# Editing an antibody against an archaeal protein

The binder covered a loop, the short helix after it, and a neighbouring stretch of strand and loop, a surface mixing acidic, basic and hydrophobic side chains. The target was a dinitrogenase iron-molybdenum cofactor biosynthesis domain-containing protein from a Hadesarchaea archaeon, and the binder was an antibody Fv. All structures and binding changes were computed, not measured in the lab.

Target: MRRERRRYIVVRFEHGGIVKRVGERSGCEVSVVRELQPDGLVLGCRHTDLPKVREALKELGVEVLGVSGTIRKAVRKFWSGNAGK

Starting design: VH: DVQLQESGPSLVKPSQTLSLTCSVTGDSVRRHGWSWIRKFPGNRLEYMGYVGRNGITFYNPSLKSRISITRDTSKNQYYLDLNSVTTEDTATYYCANSTLTYWGQGTLVTVSA VL: DIVLTQSPATLSVTPGNSVSLSCRASQSIEKFLHWYQQKSHESPRLLIKFVTSLASGIPSRFSGSGSGTDFTLSINSVETEDFGMYFCQQAYDELYTFGGGTKLEIK

Structure prediction before any mutation:
């Protein structure tokens, strides 16, 4: 069985229930893999689920700052400018 | 550092509108979401709602017909309006950011005839 | 609404002893459980996010555990500054809810 590839989505956390609502709307497993100060999250999902998860985030009005194949790269590229605030 | 400070009347008569201001320093109100929370006598905390970065609001369903949360990005403030108050609205009111990591000091509002 | 039930309502402890505070959710909230401390005449202070993650500046004698519906806040070797109210809060649902609190007081 081939190892699952993951994608990491940096979002701005506006309100509680993001993971629950994204999971319900997309039908996909979504997890919180990192908390970013003051109001960011890194969400994780399977790479094959990414299109459904992105559409669900769009429909929910959640701001997506970027997507990467690793958590470190996602944070560096899409949060480092906000992390210093 | 982000700091929040509530201001407004400490006494409101029944049937009036309770209006509070949260003044934010150390960050821009435009950049984040902001919440109101209240604590009743007897230590019960209730989340009232938020205004998001895009002006989108969420209100506790138990308050939806009476509550309004707004902001003024030019003054770096956001506001709570609670209509038609009763003595059951007596509480300490807190402003906080959307993740509830930064809180104001709280202000006691008493609703009494 | 997701109901959080905290127990005990009051916990009396001699400084230096260790305690555990319980929070139970009416449904699974996964790991979306936070803990706050509130001392008299102060605002709530974040202690722990996501069950186990200690907030900045919080002493290591505080720790959290649990999952799903059952959660615990532990304080090893309670100090005099630890007395006050403790609240759990869920962020699983759009409507945040809080537990009824546990008062930690000197025995």
């Amino acid at each position: 069985m081939r190892r699952e590839r993951r994608r990491y989505i940096v979002v701005r956390f506006e309100h509680g229930g993001i993971v629950k609502r994204v999971g319900e709307r997309s039908g996909c497993e979504v997890s919180v893999v990192r908390e970013l100060q003051p109001d960011g999250l890194v969400l994780g999902c399977r790479h094959t689920d990414l299109p459904k998860v992105r559409e669900a985030l769009k429909e929910l009005g959640v701001e997506v700052l970027g997507v990467s194949g690793t958590i470190r790269k996602a944070v560096r590229k899409f949060w480092s400018g906000n992390a210093g605030k | 550092d982000v700091q929040l400070q509530e201001s407004g009347p400490s006494l409101v008569k029944p049937s009036q509108t309770l209006s509070l201001t949260c003044s934010v320093t150390g960050d821009s109100v435009r950049r984040h979401g902001w919440s109101w929370i209240r604590k009743f006598p007897g230590n019960r905390l209730e989340y009232m709602g938020y205004v998001g970065r895009n002006g989108i609001t969420f209100y506790n369903p138990s308050l939806k017909s009476r509550i309004s949360i707004t902001r003024d990005t030019s003054k770096n403030q956001y506001y709570l309006d609670l209509n038609s108050v009763t003595t059951e609205d007596t509480a300490t009111y807190y402003c906080a950011n959307s993740t509830l990591t930064y809180w104001g000091q709280g202000t006691l509002v008493t609703v009494s005839a | 609404d997701i109901v959080l039930t905290q127990s005990p309502a009051t916990l009396s402890v001699t400084p230096g002893n260790s305690v555990s505070l319980s929070c139970r959710a009416s449904q699974s909230i996964e790991k979306f459980l936070h803990w706050y401390q509130q001392k008299s005449h102060e605002s709530p202070r974040l202690l722990i996010k996501f069950v186990t993650s200690l907030a900045s500046g919080i002493p290591s004698r505080f720790s959290g555990s649990g999952s799903g519906t059952d959660f615990t806040l532990s304080i090893n070797s309670v100090e005099t500054e630890d007395f006050g109210m403790y609240f759990c809060q869920q962020a699983y649902d759009e409507l945040y809810t809080f537990g009824g609190g546990t008062k930690l007081e000197i025995k």

H: and L: mark the antibody's heavy and light chains, each numbered sequentially; unprefixed residues are the target's. Each design was built on and compared with the template, the best design so far.

## 1. H:H32R + L:A91Q

H:His32 hydrogen-bonded to Asp39, and L:Ala91 made a backbone hydrogen bond with Gly17. The edits were predicted to be damaging. The arginine formed a salt bridge with Asp39, but the pose shifted and the bonds to Gly16 and Gly17 disappeared. Glutamine may have been too large beside these glycines.

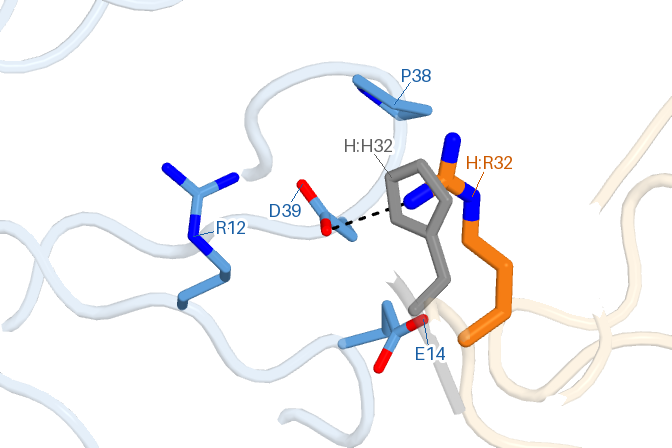
H:H32R near Arg12, Glu14, Pro38 and Asp39, with the old side chain gray, the new orange and target residues blue. Here and below, any dashes link polar atoms that lie close in one sampled model; the text follows the consensus of the predictions, so the two can differ.

## 2. H:S98F + H:Y102G + L:Y92I

H:Ser98 lay against Glu14, H:Tyr102 grazed Pro38, and L:Tyr92 rested on Lys20. The modelled interface deteriorated sharply. No reliable pose emerged, so the cause remained open.

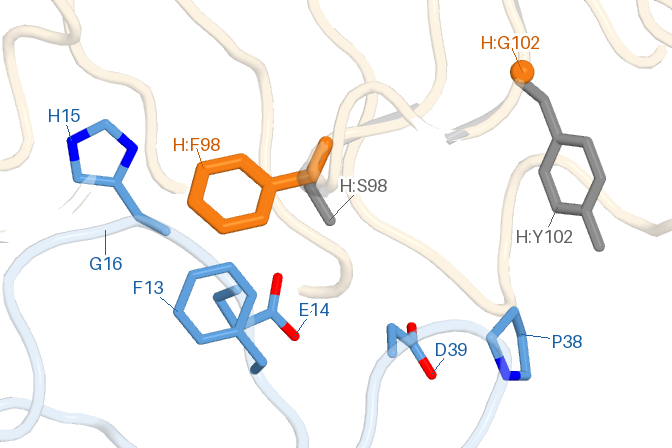
H:S98F + H:Y102G, overlaid on the template's pose near Glu14, His15 and Pro38.

## 3. L:A91M + L:Y92D + L:L95Y

L:Ala91 and L:Tyr92 met Gly17 and Lys20, while L:Leu95 had no stable partner. These edits were expected to hurt badly. The binder could not be placed confidently; crowding by methionine or loss of the tyrosine ring might have contributed.

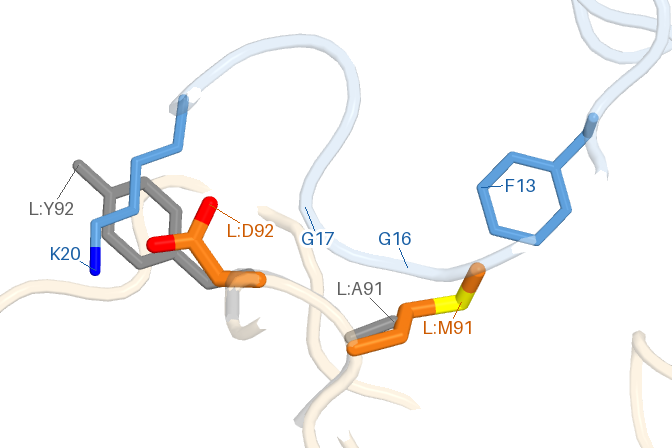
L:A91M + L:Y92D, overlaid on the template's pose near Gly17 and Lys20.

## 4. H:R53Y + L:F50N + L:E94R

H:Arg53 formed salt bridges with Glu14 and Glu63, L:Phe50 lay on Glu35, and L:Glu94 paired with Arg21. The combination was predicted to be very damaging. Its pose was uncertain, and none of the edits could be blamed individually.

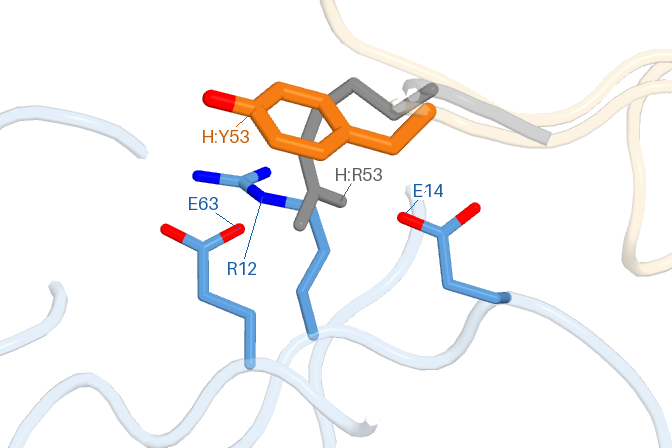
H:R53Y, overlaid on the template's pose near Arg12, Glu14 and Glu63.

## 5. H:R31Y + H:Y50W + L:F32Y

H:Arg31 touched Lys85, H:Tyr50 touched His15, and L:Phe32 covered Val19 and Val32. The modelled interface deteriorated. H:Tyr31 no longer reached Lys85, but tryptophan contacted both Glu14 and His15, and L:Tyr32 kept both valines. These contacts offered no clear explanation.

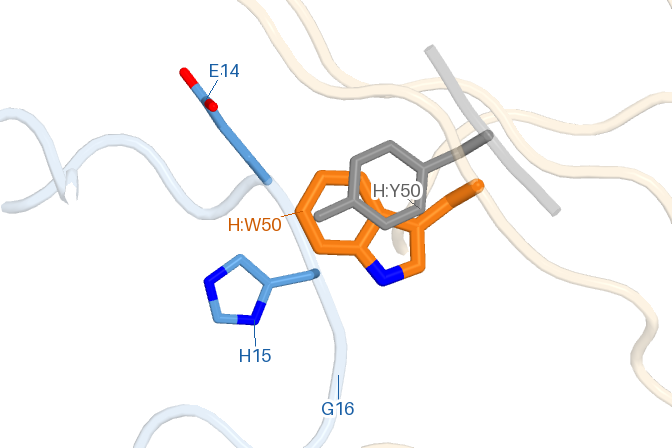
H:Y50W beside Glu14, His15 and Gly16.

## 6. H:H32R + H:G52N

H:His32 bonded to Asp39, and H:Gly52 only brushed Glu14. This pair was predicted to be advantageous and became the template. H:Arg32 lay against Arg12 despite their like charges, H:Asn52 grazed Leu60, and H:Arg53 lost its Glu63 salt bridge. New packing of L:Phe50 on Leu41 may have compensated. H:H32R had also appeared in design 1, so its accompanying edit evidently mattered.

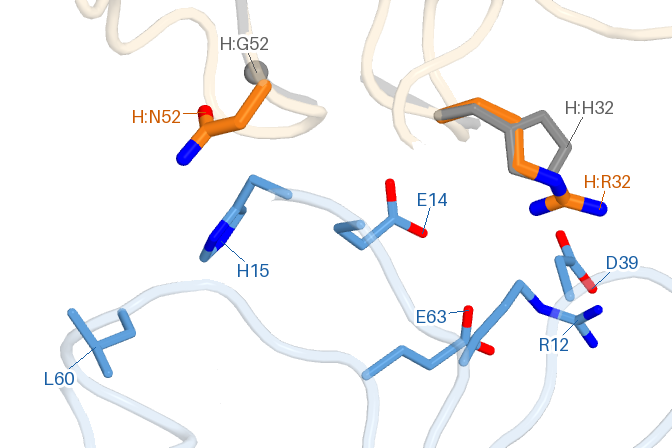
H:H32R + H:G52N near Arg12, Glu14, Asp39 and Leu60, with the old binder overlaid on the new pose.

## 7. H:R53G + L:S53R

H:Arg53 lay against Glu14 and Glu63, while L:Ser53 just reached Glu35. The edits were expected to hurt. Glycine made a backbone bond to Glu14 and L:Arg53 rested on Glu35, but this apparently did not replace a long, positive side chain between two glutamates.

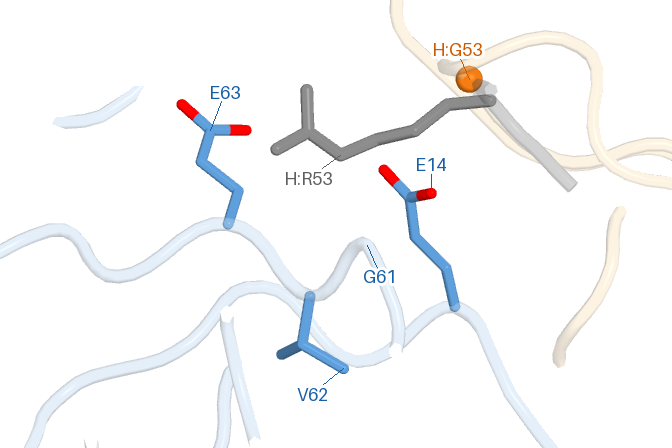
H:R53G near Glu14, Gly61 and Glu63.

## 8. H:Y50F + H:S98F + L:Y92S

H:Tyr50 touched His15 and hydrogen-bonded to Arg21, H:Ser98 bonded to the Glu14 backbone, and L:Tyr92 skimmed Gly17 and Lys20. Here the modelled interface deteriorated greatly. H:Phe50 had no lasting contact, H:Phe98 pressed against Glu14 and His15, and the light chain lost its links to Gly16, Gly17 and Lys20. Removing hydroxyls and adding bulk probably disturbed the fit around the loop.

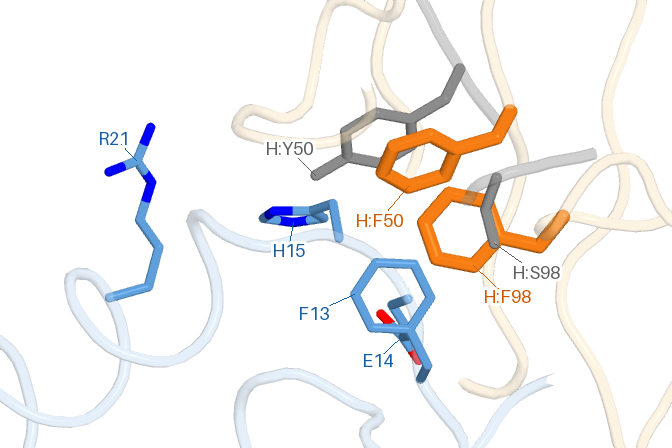
H:S98F + H:Y50F around Glu14, His15 and Arg21.

## 9. L:F32G + L:F50V

L:Phe32 covered Val19 and Val32, and L:Phe50 covered Glu35 and Leu41. Replacing both was predicted to be highly damaging. The pose moved, leaving glycine near Gly16 and valine on Glu14. Losing both rings probably removed too much hydrophobic packing.

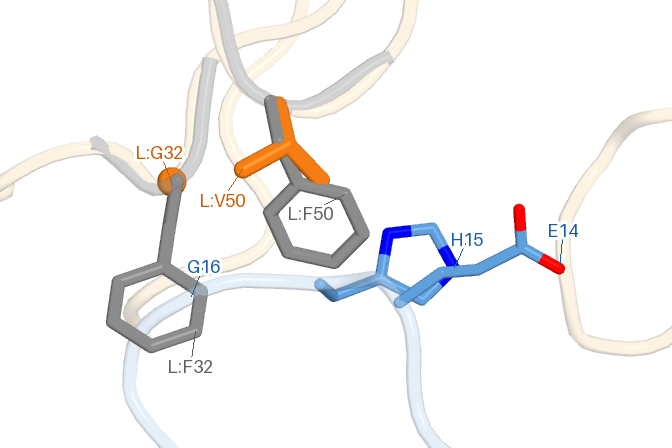
L:F50V + L:F32G near Glu14, His15 and Gly16, with the old binder overlaid on the new pose.

## 10. H:N52V + L:A55S

H:Asn52 and L:Ala55 made only glancing contact with Leu60 and Gln37, respectively. The changes were expected to hurt considerably. Valine brushed Leu60 and Gly61, and serine had no consistent partner. Such small differences did not explain the result.

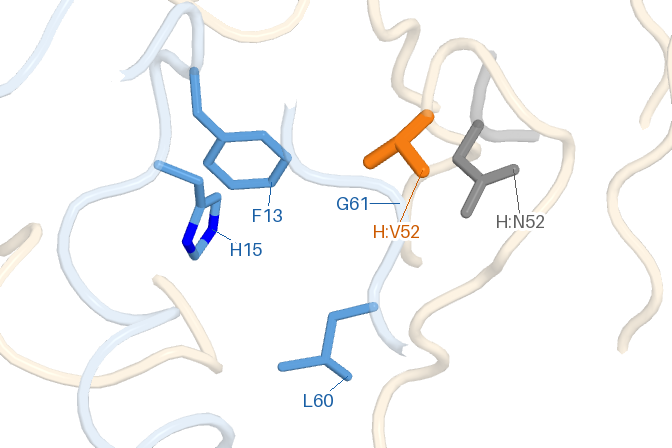
H:N52V near Leu60 and Gly61.

## 11. H:R31S + H:R53K + L:F50L

H:Arg31 grazed Glu14, H:Arg53 touched Glu14 and Glu63, and L:Phe50 touched Glu35 and Leu41. The modelled interface deteriorated. Lysine formed a salt bridge with Glu63 but left Glu14, leucine missed Leu41, and H:Tyr50 lost its Arg21 bond. Similar charge or hydrophobicity apparently could not substitute for the original shapes.

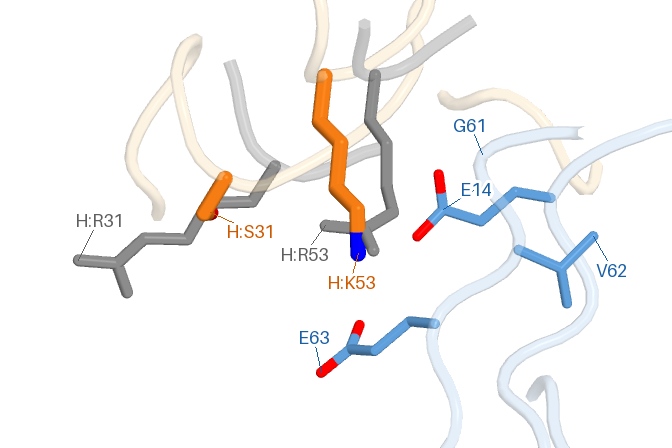
H:R53K + H:R31S near Glu14 and Glu63.

## 12. H:T99R + L:F32E + L:A91S

H:Thr99 rested on Phe13, L:Phe32 covered the two valines, and L:Ala91 bonded to Gly17. The modelled interface improved, making this the template. In a shifted pose, H:Arg99 formed a salt bridge with Glu35 and hydrogen bonds to the backbones of Phe13, Leu36 and Gly40. Serine kept the Gly17 bond, while glutamate hardly reached the valines. Arginine's several hydrogen-bond donors plausibly drove the gain, although it was never tested alone.

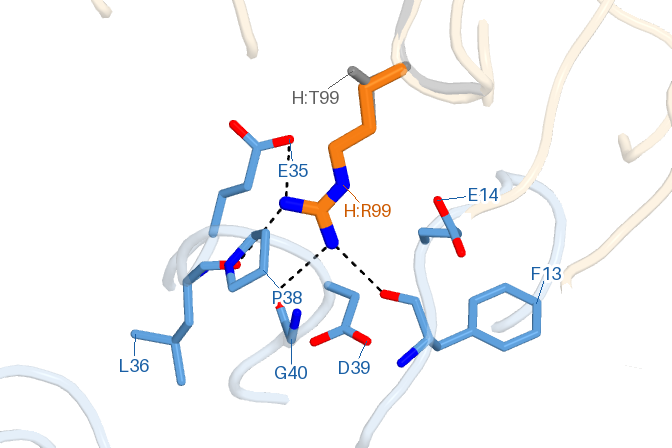
H:T99R among Phe13, Glu35, Leu36 and Gly40, with the old binder overlaid on the new pose.

## 13. H:Y50F + H:R99H + L:Y96F

H:Tyr50 touched His15, H:Arg99 held its polar network, and L:Tyr96 hydrogen-bonded to His15 and Gly16. These edits were predicted to be damaging. H:Phe50 still contacted His15, but H:His99 lost the salt bridge and, of its backbone partners, kept only Gly40. L:Phe96 merely grazed Gly16. The missing polar bonds were the likely cost.

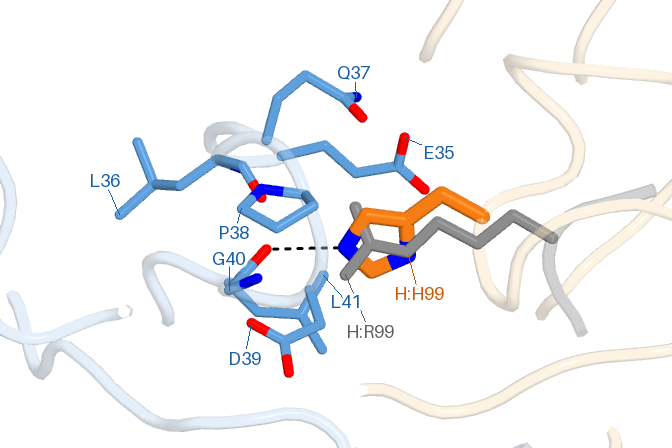
H:R99H beside Glu35, Asp39, Gly40 and Leu41.

## 14. H:G33H + H:S98E + L:E94Y

H:Gly33 bonded through its backbone to Glu14, H:Ser98 hydrogen-bonded to His15, and L:Glu94 paired with Arg21. The set was expected to hurt severely. Yet histidine lay on Glu14, glutamate bonded to His15 and Gly16, and tyrosine covered His15 and Arg21, replacing the salt bridge. Three larger side chains may have crowded the loop, despite the added contacts.

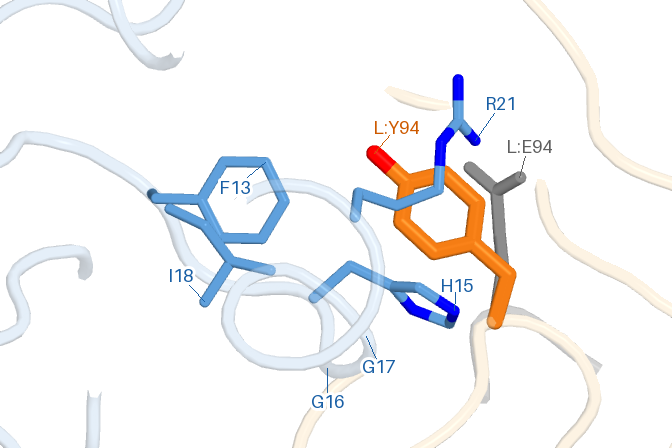
L:E94Y near His15, Gly16 and Arg21.

## 15. H:R32S + L:D93N

H:Arg32 rested on Pro38, and L:Asp93 formed a salt bridge with Lys20. The modelled interface deteriorated markedly. Both replacements made only faint contacts, the pose shifted, and H:Arg53 lost its Asp39 salt bridge. Either original residue may have helped position the binder.

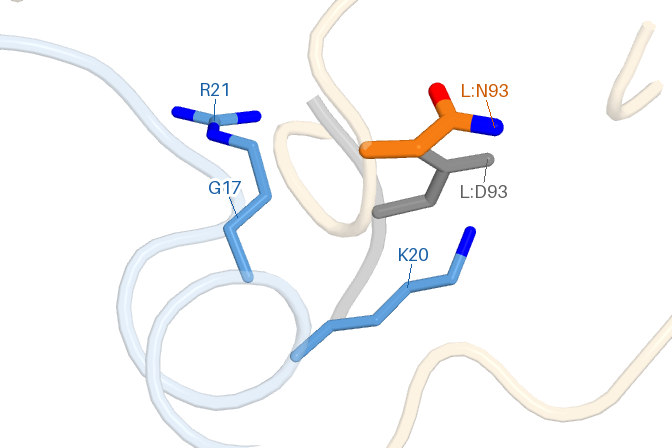
L:D93N near Gly17, Lys20 and Arg21.

## 16. H:G33D + H:S98A + L:E94R

H:Gly33 bonded to Glu14, H:Ser98 to His15, and L:Glu94 to His15 and Arg21. The edits were predicted to be advantageous and were kept. Aspartate and H:Tyr50 gained hydrogen bonds to His15, alanine fitted against Glu14 and His15, and arginine lay on Arg21. The fit around His15 perhaps outweighed the like charges now beside Glu14 and Arg21.

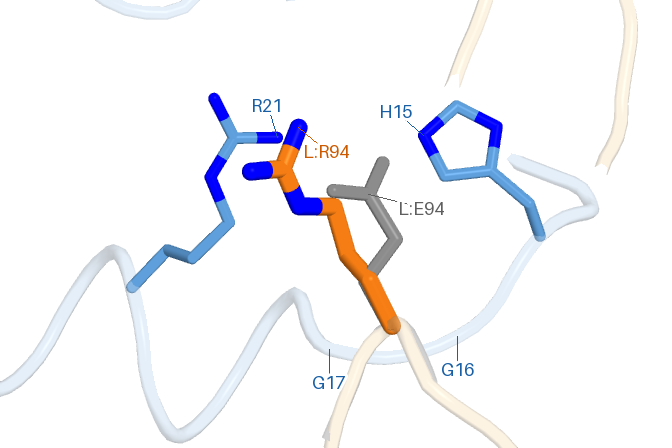
L:E94R near His15, Gly16 and Arg21.

## What the predictions favored

Design 16 was the best overall, with a confident modelled interface predicted to be far better than the starting one. It carried H:H32R + H:G33D + H:G52N + H:S98A + H:T99R + L:F32E + L:A91S + L:E94R.

Final design: VH: DVQLQESGPSLVKPSQTLSLTCSVTGDSVRRRDWSWIRKFPGNRLEYMGYVNRNGITFYNPSLKSRISITRDTSKNQYYLDLNSVTTEDTATYYCANARLTYWGQGTLVTVSA VL: DIVLTQSPATLSVTPGNSVSLSCRASQSIEKELHWYQQKSHESPRLLIKFVTSLASGIPSRFSGSGSGTDFTLSINSVETEDFGMYFCQQSYDRLYTFGGGTKLEIK

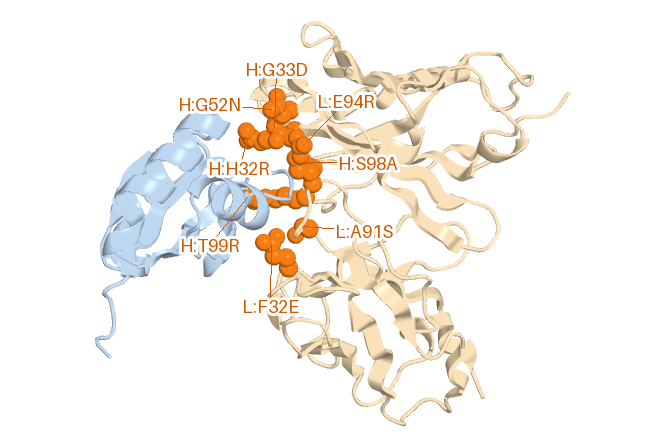
The final complex, with the target pale blue, the binder pale orange and side chains differing from the start as orange spheres.

Because edits came in groups, preferences at single positions remained inferences. The predictions favored arginines facing the acidic patch: H:Arg99 at Glu35 and nearby backbone, H:Arg32 at Asp39, and H:Arg53 at Glu14 and Asp39. Around His15 and the adjoining glycines, they favored hydrogen-bonding H:Asp33, H:Tyr50 and L:Tyr96, with small residues at H:98 and L:91. L:Phe50 supplied a ring against Val32 and Glu35, while L:Tyr92 and acidic L:Asp93 held Lys20. H:Asn52 was also favored, for unclear reasons.

The salt bridge to Arg21 and the ring at L:32 were dispensable in suitable combinations. The changes to avoid, according to the predictions, were bulk at H:98 or L:91, replacement of the three heavy-chain arginines or the contacting tyrosines, loss of the L:Phe50 ring, and removal of the charge facing Lys20.